# Interface substitutions in an antibody Fv against the YeeJ Big-1 domain

A surface of β-strands and loops rich in serine, threonine and glycine poses a hard chemical problem: it offers few large hydrophobic groups to bury, and its polar atoms are already well served by water. The site studied here, on the Big-1 domain of the inverse autotransporter adhesin YeeJ from Escherichia coli O157:H7, was of this kind.

Target sequence: KLTLSASSPLIGVNSPTGATLTATLTSANGTPVEGQVINFSVTPEGATLSGGKVRTNSSGQAPVVLTSNKVGTYTVTASFHNGVTIQTQTIVKV

Starting Fv: VH: QVQLVQSGAEVKKPGSSVKVSCKASGYTFTRYLISWVRQAPGQGLEYLGYIFPQPNFDNYNEKFKGRVTITADKSTSTAYMELSSLRSEDTAVYYCARMPLQKYPGPLEDVWGQGTMVTVSS VL: DVVMTQSPLSLPVTLGQPASISCRSSQSLEDGNGFTDLNWFQQRPGQSPRRLIYKVSNRDSGVPDRFSGSGSGTDFTLKISRVEAEDVGVYYCMQNEDYLGTFGQGTKLEIK

The predicted pose of the binder on its target:
Amino acid sequence: KLTLSASSPLIGVNSPTGATLTATLTSANGTPVEGQVINFSVTPEGATLSGGKVRTNSSGQAPVVLTSNKVGTYTVTASFHNGVTIQTQTIVKV
Amino acid sequence: QVQLVQSGAEVKKPGSSVKVSCKASGYTFTRYLISWVRQAPGQGLEYLGYIFPQPNFDNYNEKFKGRVTITADKSTSTAYMELSSLRSEDTAVYYCARMPLQKYPGPLEDVWGQGTMVTVSS
Amino acid sequence: DVVMTQSPLSLPVTLGQPASISCRSSQSLEDGNGFTDLNWFQQRPGQSPRRLIYKVSNRDSGVPDRFSGSGSGTDFTLKISRVEAEDVGVYYCMQNEDYLGTFGQGTKLEIK
Repeated sequence: KLTLSASSPLIGVNSPTGATLTATLTSANGTPVEGQVINFSVTPEGATLSGGKVRTNSSGQAPVVLTSNKVGTYTVTASFHNGVTIQTQTIVKV
Repeated sequence: QVQLVQSGAEVKKPGSSVKVSCKASGYTFTRYLISWVRQAPGQGLEYLGYIFPQPNFDNYNEKFKGRVTITADKSTSTAYMELSSLRSEDTAVYYCARMPLQKYPGPLEDVWGQGTMVTVSS
Repeated sequence: DVVMTQSPLSLPVTLGQPASISCRSSQSLEDGNGFTDLNWFQQRPGQSPRRLIYKVSNRDSGVPDRFSGSGSGTDFTLKISRVEAEDVGVYYCMQNEDYLGTFGQGTKLEIK
């Protein structure tokens, strides 16, 4: 199971801290899944993610930071592939 | 000026632990991850792990899991690396480095601490 | 885990001549956005490392234009068009997949 949350659904243009998006990967039993690569992307163009790939830690978590110098509504997608692709999305407004 | 200043050299016995500090100045501490890298005498660079100071998210090279702990104190803009169960093979210079979160438009220079020599000897 | 392999490990070079250092990864380094997170670092004797090149071919600020990077997929090259005495040191390639980086073994550049 893959979930994605944002520290804030709204940030200011050129926010120095941005919004932190945390993907959480858990097994069917709810146990954190460590060491797996989560891929992140954002649409439309105009926002920047701190990285495109993040490996989950011992809590099954993988964060990225979103910043933007352009007003917009941005959809961040987190995905995980293990023979089958699992995706989740959330929205951050700037 | 952007700086990372590390704590001084340490001499430790096998089996003990060491905690190296890395104080950041001249930039927004919470915007960038801090990486820890070591270098044994005459050897190459070896990555240990990193921390995002906000939301205090850490992760580690598999080789060091269980022995290394990386933390950050946002109120003092200081990152720490603690390595436990020290062995002679852990003798090395330990560096902290600021890794930029955004690399895709424009350059952002890396910043390295001066290094902290940790000597493990019986 | 991604393994980074450099060649050569020792590179004696005559002043004013070009130098070339190769770096090969065990798997493709392209990220999900079409960018390749391959970096080159220089470490002068007795100093902390310094990044020269990020994202394959982009020079950091203050890096002389005699340094250039190229490559794609698994095969990358750092070139120095005219070696100067100040270029002595060890050069490392590094991939930075998922923030947990991996360095190559290092290439020691010496003036012969």

Every structure and binding outcome below was computed, and none was measured. Numbering is sequential along each chain and follows no antibody scheme. HC and LC mark the binder's heavy and light chains, and residues without either label belong to the target. Each round modified the parent sequence, meaning the best design up to that point.

## 1. HC F52Y/F57M and LC E30Q/D98Y

These substitutions altered two CDR-H2 aromatics and removed acids from CDR-L1 and CDR-L3. The starting Fv could not be placed reliably on the target, so its contacts were unknown. The set appeared to impair predicted binding. The variant's placement was also uncertain, leaving no structural explanation.

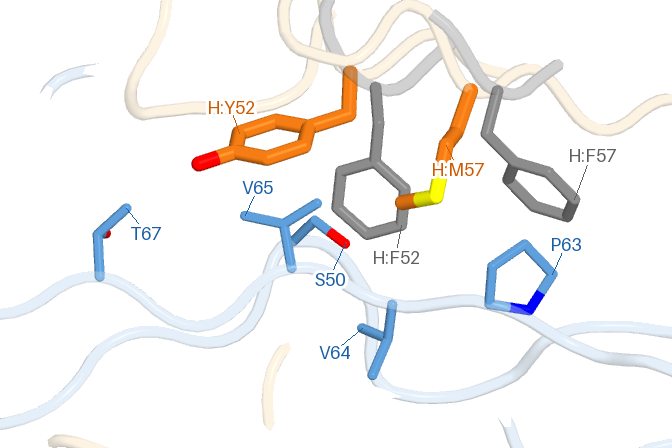
HC F57M/F52Y near target S50, P63, V64, V65 and T67, with the old binder laid onto the new pose (old side chains gray, new orange, target blue). The close-ups each come from a single predicted structure, whose polar contacts are dashed; the text follows the consensus of the predictions, so the two can differ.

## 2. HC F52M/N59Y

This round exchanged a ring for a flexible thioether and an amide for a ring, at CDR-H2 positions with unknown partners. The pair was predicted to be affinity-neutral and was not kept. No dependable binding mode emerged.

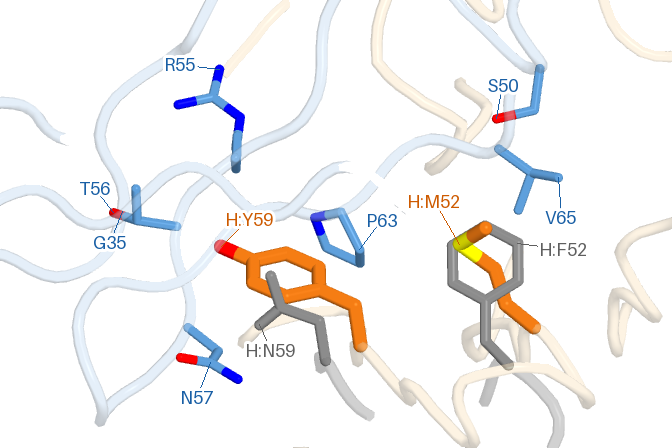
HC N59Y/F52M with target residues including S50, R55, N57 and V65.

## 3. HC Q102G and LC Y99W

A side chain was removed from CDR-H3 and an aromatic enlarged in CDR-L3, again without known prior contacts. Carrying both substitutions, the Fv was expected to attach less firmly. Its orientation remained too uncertain to suggest why.

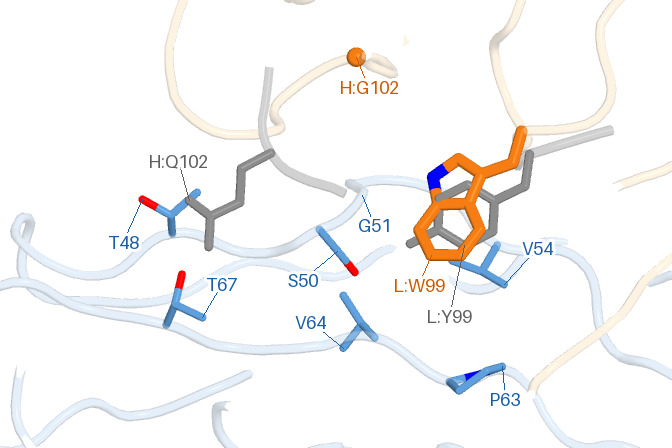
LC Y99W and HC Q102G with target residues including S50, G51 and V54.

## 4. HC P55L and LC E97V

Aliphatic side chains replaced a CDR-H2 proline and a CDR-L3 glutamate, neither with established contacts. With these in place, predicted binding rose, and the variant became the parent sequence.

The complex now had a defined arrangement, with HC L55 against T20 and P63 and LC V97 against K53. Leucine plausibly suited the small nonpolar patch formed by a threonine methyl and a proline ring, while valine could cover the hydrocarbon stem of lysine. Their contributions were not separated.

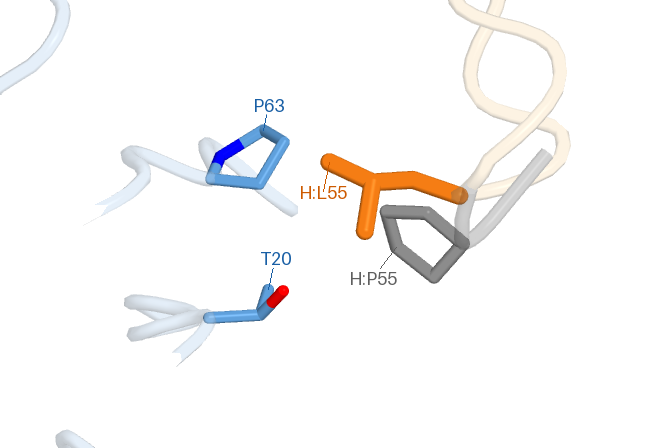
HC P55L beside target T20 and P63.

## 5. HC F52W and LC N96S

HC F52 in CDR-H2 rested on V65, whereas LC N96 in CDR-L3 had no persistent target contact. Once both were substituted, the Fv was predicted to grip more tightly than the parent sequence, which it replaced.

HC W52 retained V65 and also reached S50, while LC S96 stayed out of contact. The broader indole offered a likely explanation, although an indirect effect of the serine remained possible.

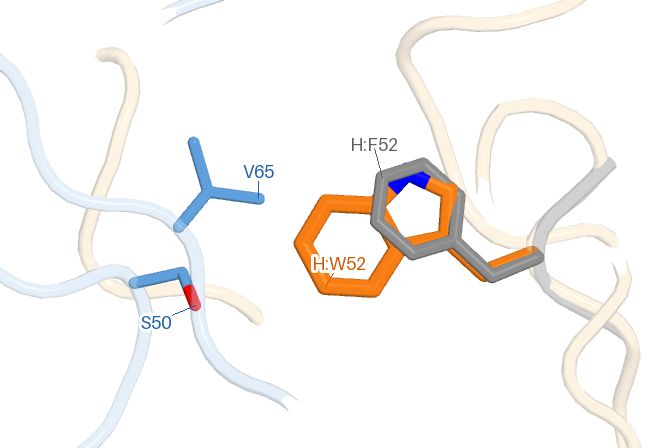
HC F52W beside target S50 and V65.

## 6. HC L101F/K103Y

In CDR-H3, HC L101 had no steady partner, and HC K103 formed a backbone-to-backbone hydrogen bond with S50. Modelling indicated that binding would probably be compromised if both became aromatic.

HC F101 grazed S50, and HC Y103 lay along L49 to G52 without that bond. The hydrogen bonds from HC R31 and HC Q54 to the backbones of P16 and T17 also disappeared. The added bulk may have shifted the Fv at a cost that the new contacts did not repay.

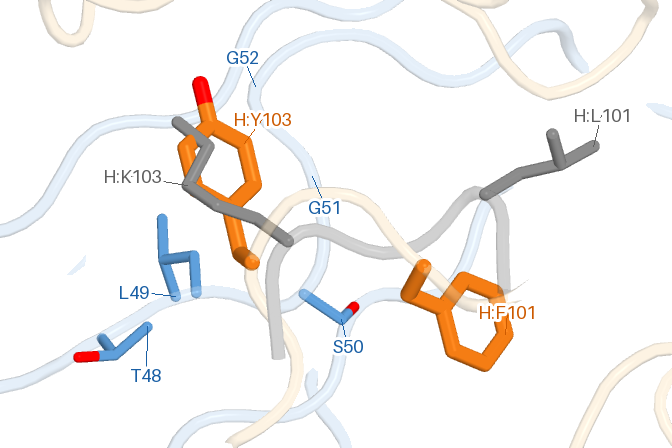
HC K103Y/L101F beside target T48 to G52.

## 7. HC K103Y and LC E30D

The same tyrosine substitution, at the position bonded to S50, was paired with shortening a CDR-L1 glutamate that brushed K53. The pair appeared to impair predicted binding.

HC Y103 preserved the backbone bond and covered G51 and G52. However, HC R31 lost its bond to P16, HC F57 left V54, and HC N59 no longer lay against N57. These losses may have outweighed the local gain.

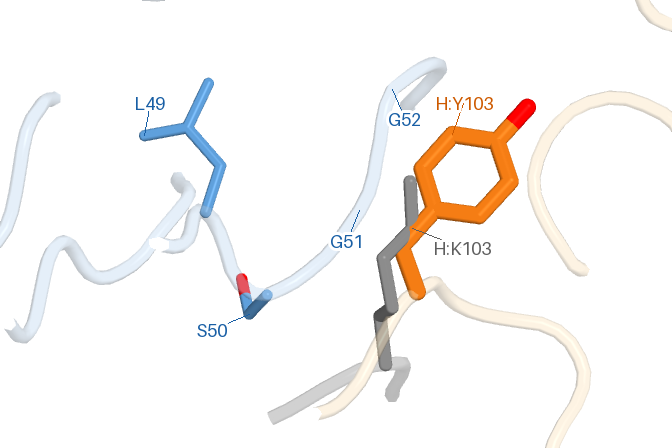
HC K103Y beside target L49 to G52.

## 8. HC Q102K/Y104L

In CDR-H3, HC Q102 only skimmed S50, while HC Y104 hydrogen-bonded to the P16 backbone and contacted S50, V65 and T67. The double substitution was computed to be affinity-reducing.

HC K102 settled against S50 and G51. HC L104 kept S50 and V65 but lost T67 and the hydrogen bond, and the bonds from HC R31 and HC Q54 also vanished. Lacking a hydroxyl, leucine may have weakened the hold on the P16 loop.

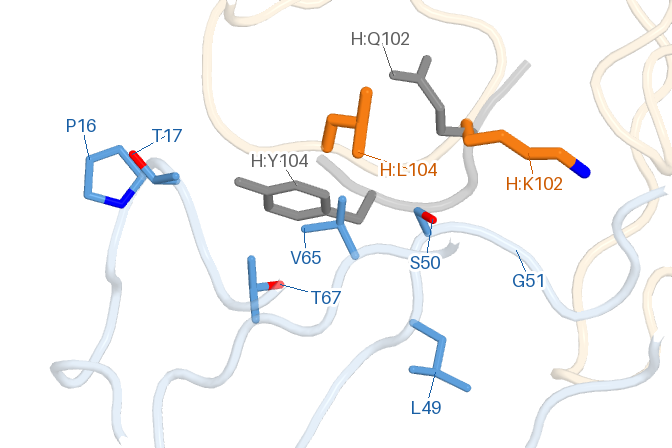
HC Y104L/Q102K with target residues including P16, S50, G51, V65 and T67.

## 9. HC L55P and LC E30L

HC L55, by now touching T20, P63 and V65, reverted to proline, and LC E30, marginally contacting K53, became leucine. Carrying these substitutions, the Fv was predicted to attach far less firmly.

HC P55 reached only T20, the hydrogen bonds to P16 and T17 were lost, and LC L30 remained peripheral. Together with round 4, this pointed to HC L55 as an important hydrophobic contact, although neither round changed it alone.

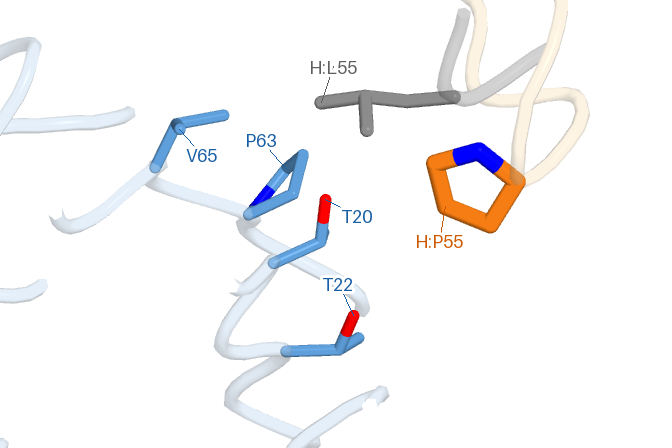
HC L55P beside target T20, T22, P63 and V65.

## 10. HC L33A/L101F/K103Y and LC G101A

The round 6 pair was combined with alanines in CDR-H1 and CDR-L3. Of the replaced residues, only HC K103 had a steady partner, S50. With all four in place, predicted binding stayed about level, and the parent sequence was retained.

HC Y103 lay against S50, HC F101 grazed it, and HC Q102 gained a backbone bond with G51. Neither alanine engaged the target, so they presumably offset the round 6 penalty indirectly, perhaps by changing how the loops sat.

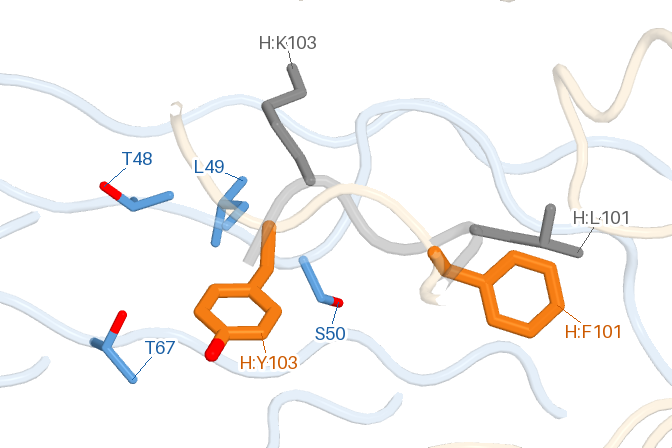
HC K103Y/L101F beside target T48, L49, S50 and T67.

## 11. HC Q54R and LC Y99W

HC Q54 in CDR-H2 hydrogen-bonded to the T17 backbone, while LC Y99 bonded to the S50 and G51 backbones and touched V54. Once substituted, the Fv was expected to grip about as tightly as the parent sequence, which was kept.

HC R54 maintained the bond and added packing on T17, whereas LC W99 made only a glancing contact with S50. Either gains balanced losses, or the tyrosine's bonds had contributed little overall.

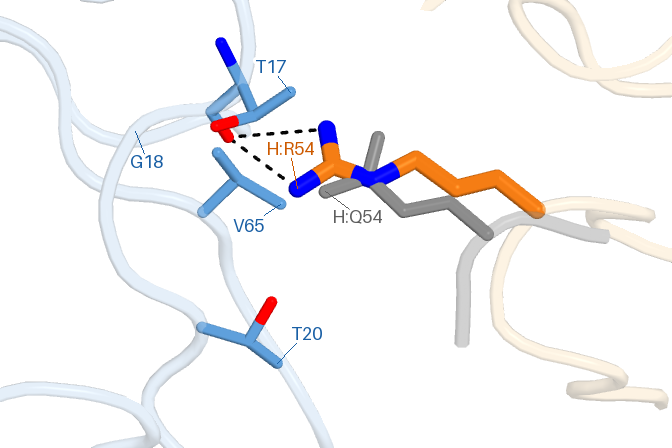
HC Q54R beside target T17, G18, T20 and V65.

## 12. HC K103Q and LC D31Q

Glutamine replaced both HC K103, the backbone partner of S50, and LC D31 in CDR-L1, which lightly touched G52 and K53. By prediction, these changes would probably compromise binding.

LC Q31 leaned on K53, but HC Q103 had no lasting contact. Because glutamine has the same backbone groups as lysine, the lost bond suggested a change in loop position.

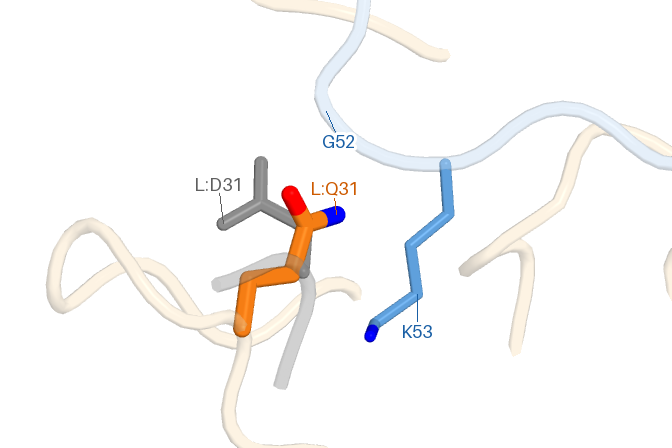
LC D31Q beside target G52 and K53.

## 13. HC Y104Q and LC V97Y

This round removed the HC ring that contacted P16, S50, V65 and T67, and enlarged the LC valine lying against K53. The combination appeared to impair modelled binding.

LC Y97 added a hydrogen bond to K53, but HC Q104 disengaged, and HC R31 and HC Q54 lost their bonds. As in round 8, HC Y104 seemed to support this edge of the parent interface.

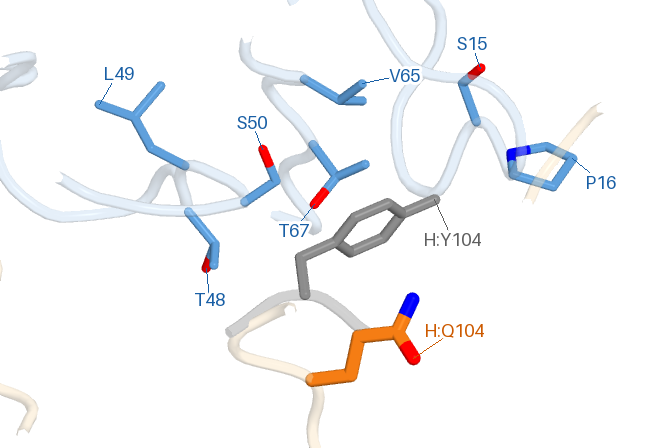
HC Y104Q with target residues including P16, S50, V65 and T67.

## 14. HC K103Y and LC E30D/D37T/Y99G

The round 7 pair, at positions touching S50 and K53, was joined by two LC substitutions. LC D37 in CDR-L1 had no stable contact, while LC Y99 engaged S50, G51 and V54. The set was predicted to be affinity-enhancing and became the parent sequence.

HC Y103 lay along L49 to G52, kept the S50 backbone bond and added a bond to the G52 backbone. HC Q102 and LC N33 gained bonds to the backbones of K53 and F40, respectively. LC D30 and LC G99 only brushed K53, and LC T37 stayed clear of the target.

Comparison with round 7 showed that LC D37T/Y99G jointly turned a predicted loss into a gain. Removing the LC tyrosine may have freed room around S50 and G51 for CDR-H3.

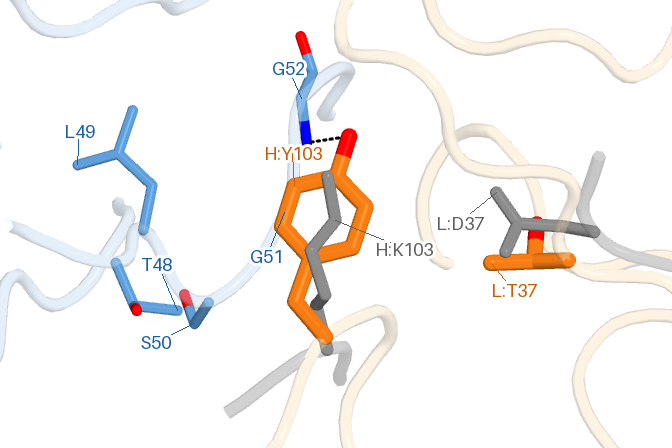
HC K103Y and LC D37T with target T48 to G52.

## The resulting design and the target's preferences

The round 14 variant was the best overall, carrying HC F52W/P55L/K103Y and LC E30D/D37T/N96S/E97V/Y99G. Its predicted binding was far better than that of the starting Fv, and its interface was modelled with moderate confidence.

Final Fv: VH: QVQLVQSGAEVKKPGSSVKVSCKASGYTFTRYLISWVRQAPGQGLEYLGYIWPQLNFDNYNEKFKGRVTITADKSTSTAYMELSSLRSEDTAVYYCARMPLQYYPGPLEDVWGQGTMVTVSS VL: DVVMTQSPLSLPVTLGQPASISCRSSQSLDDGNGFTTLNWFQQRPGQSPRRLIYKVSNRDSGVPDRFSGSGSGTDFTLKISRVEAEDVGVYYCMQSVDGLGTFGQGTKLEIK

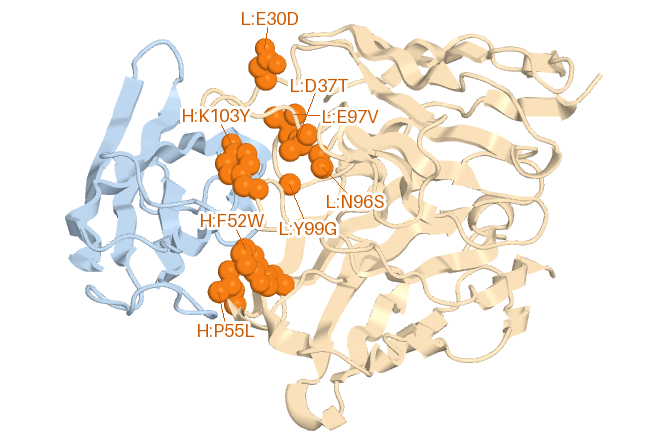
The final complex, with the target pale blue, the binder pale orange and side chains that differ from the start as orange spheres.

The predictions favored large hydrophobic side chains in CDR-H2: HC W52 over S50 and V65, HC L55 on T20 and P63, and HC F57 along Q61 to P63. Along L49 to K53, they favored a flat aromatic and hydrogen bonds to the target backbone, supplied by HC Y103 and HC Q102. LC V97 provided an aliphatic contact with K53. Complementary charges completed the interface, with LC D1 and LC D98 pairing with R55, and HC K65 with E34.

The predictions disfavored variants that restored proline at HC 55, placed glutamine at HC 103 or replaced HC Y104, although that tyrosine was not among the final contacts and none of these substitutions was tested alone. Tyrosine at HC 103 was favored only alongside LC D37T/Y99G, suggesting that added bulk against this flat loop is best avoided unless neighboring binder residues make room for it.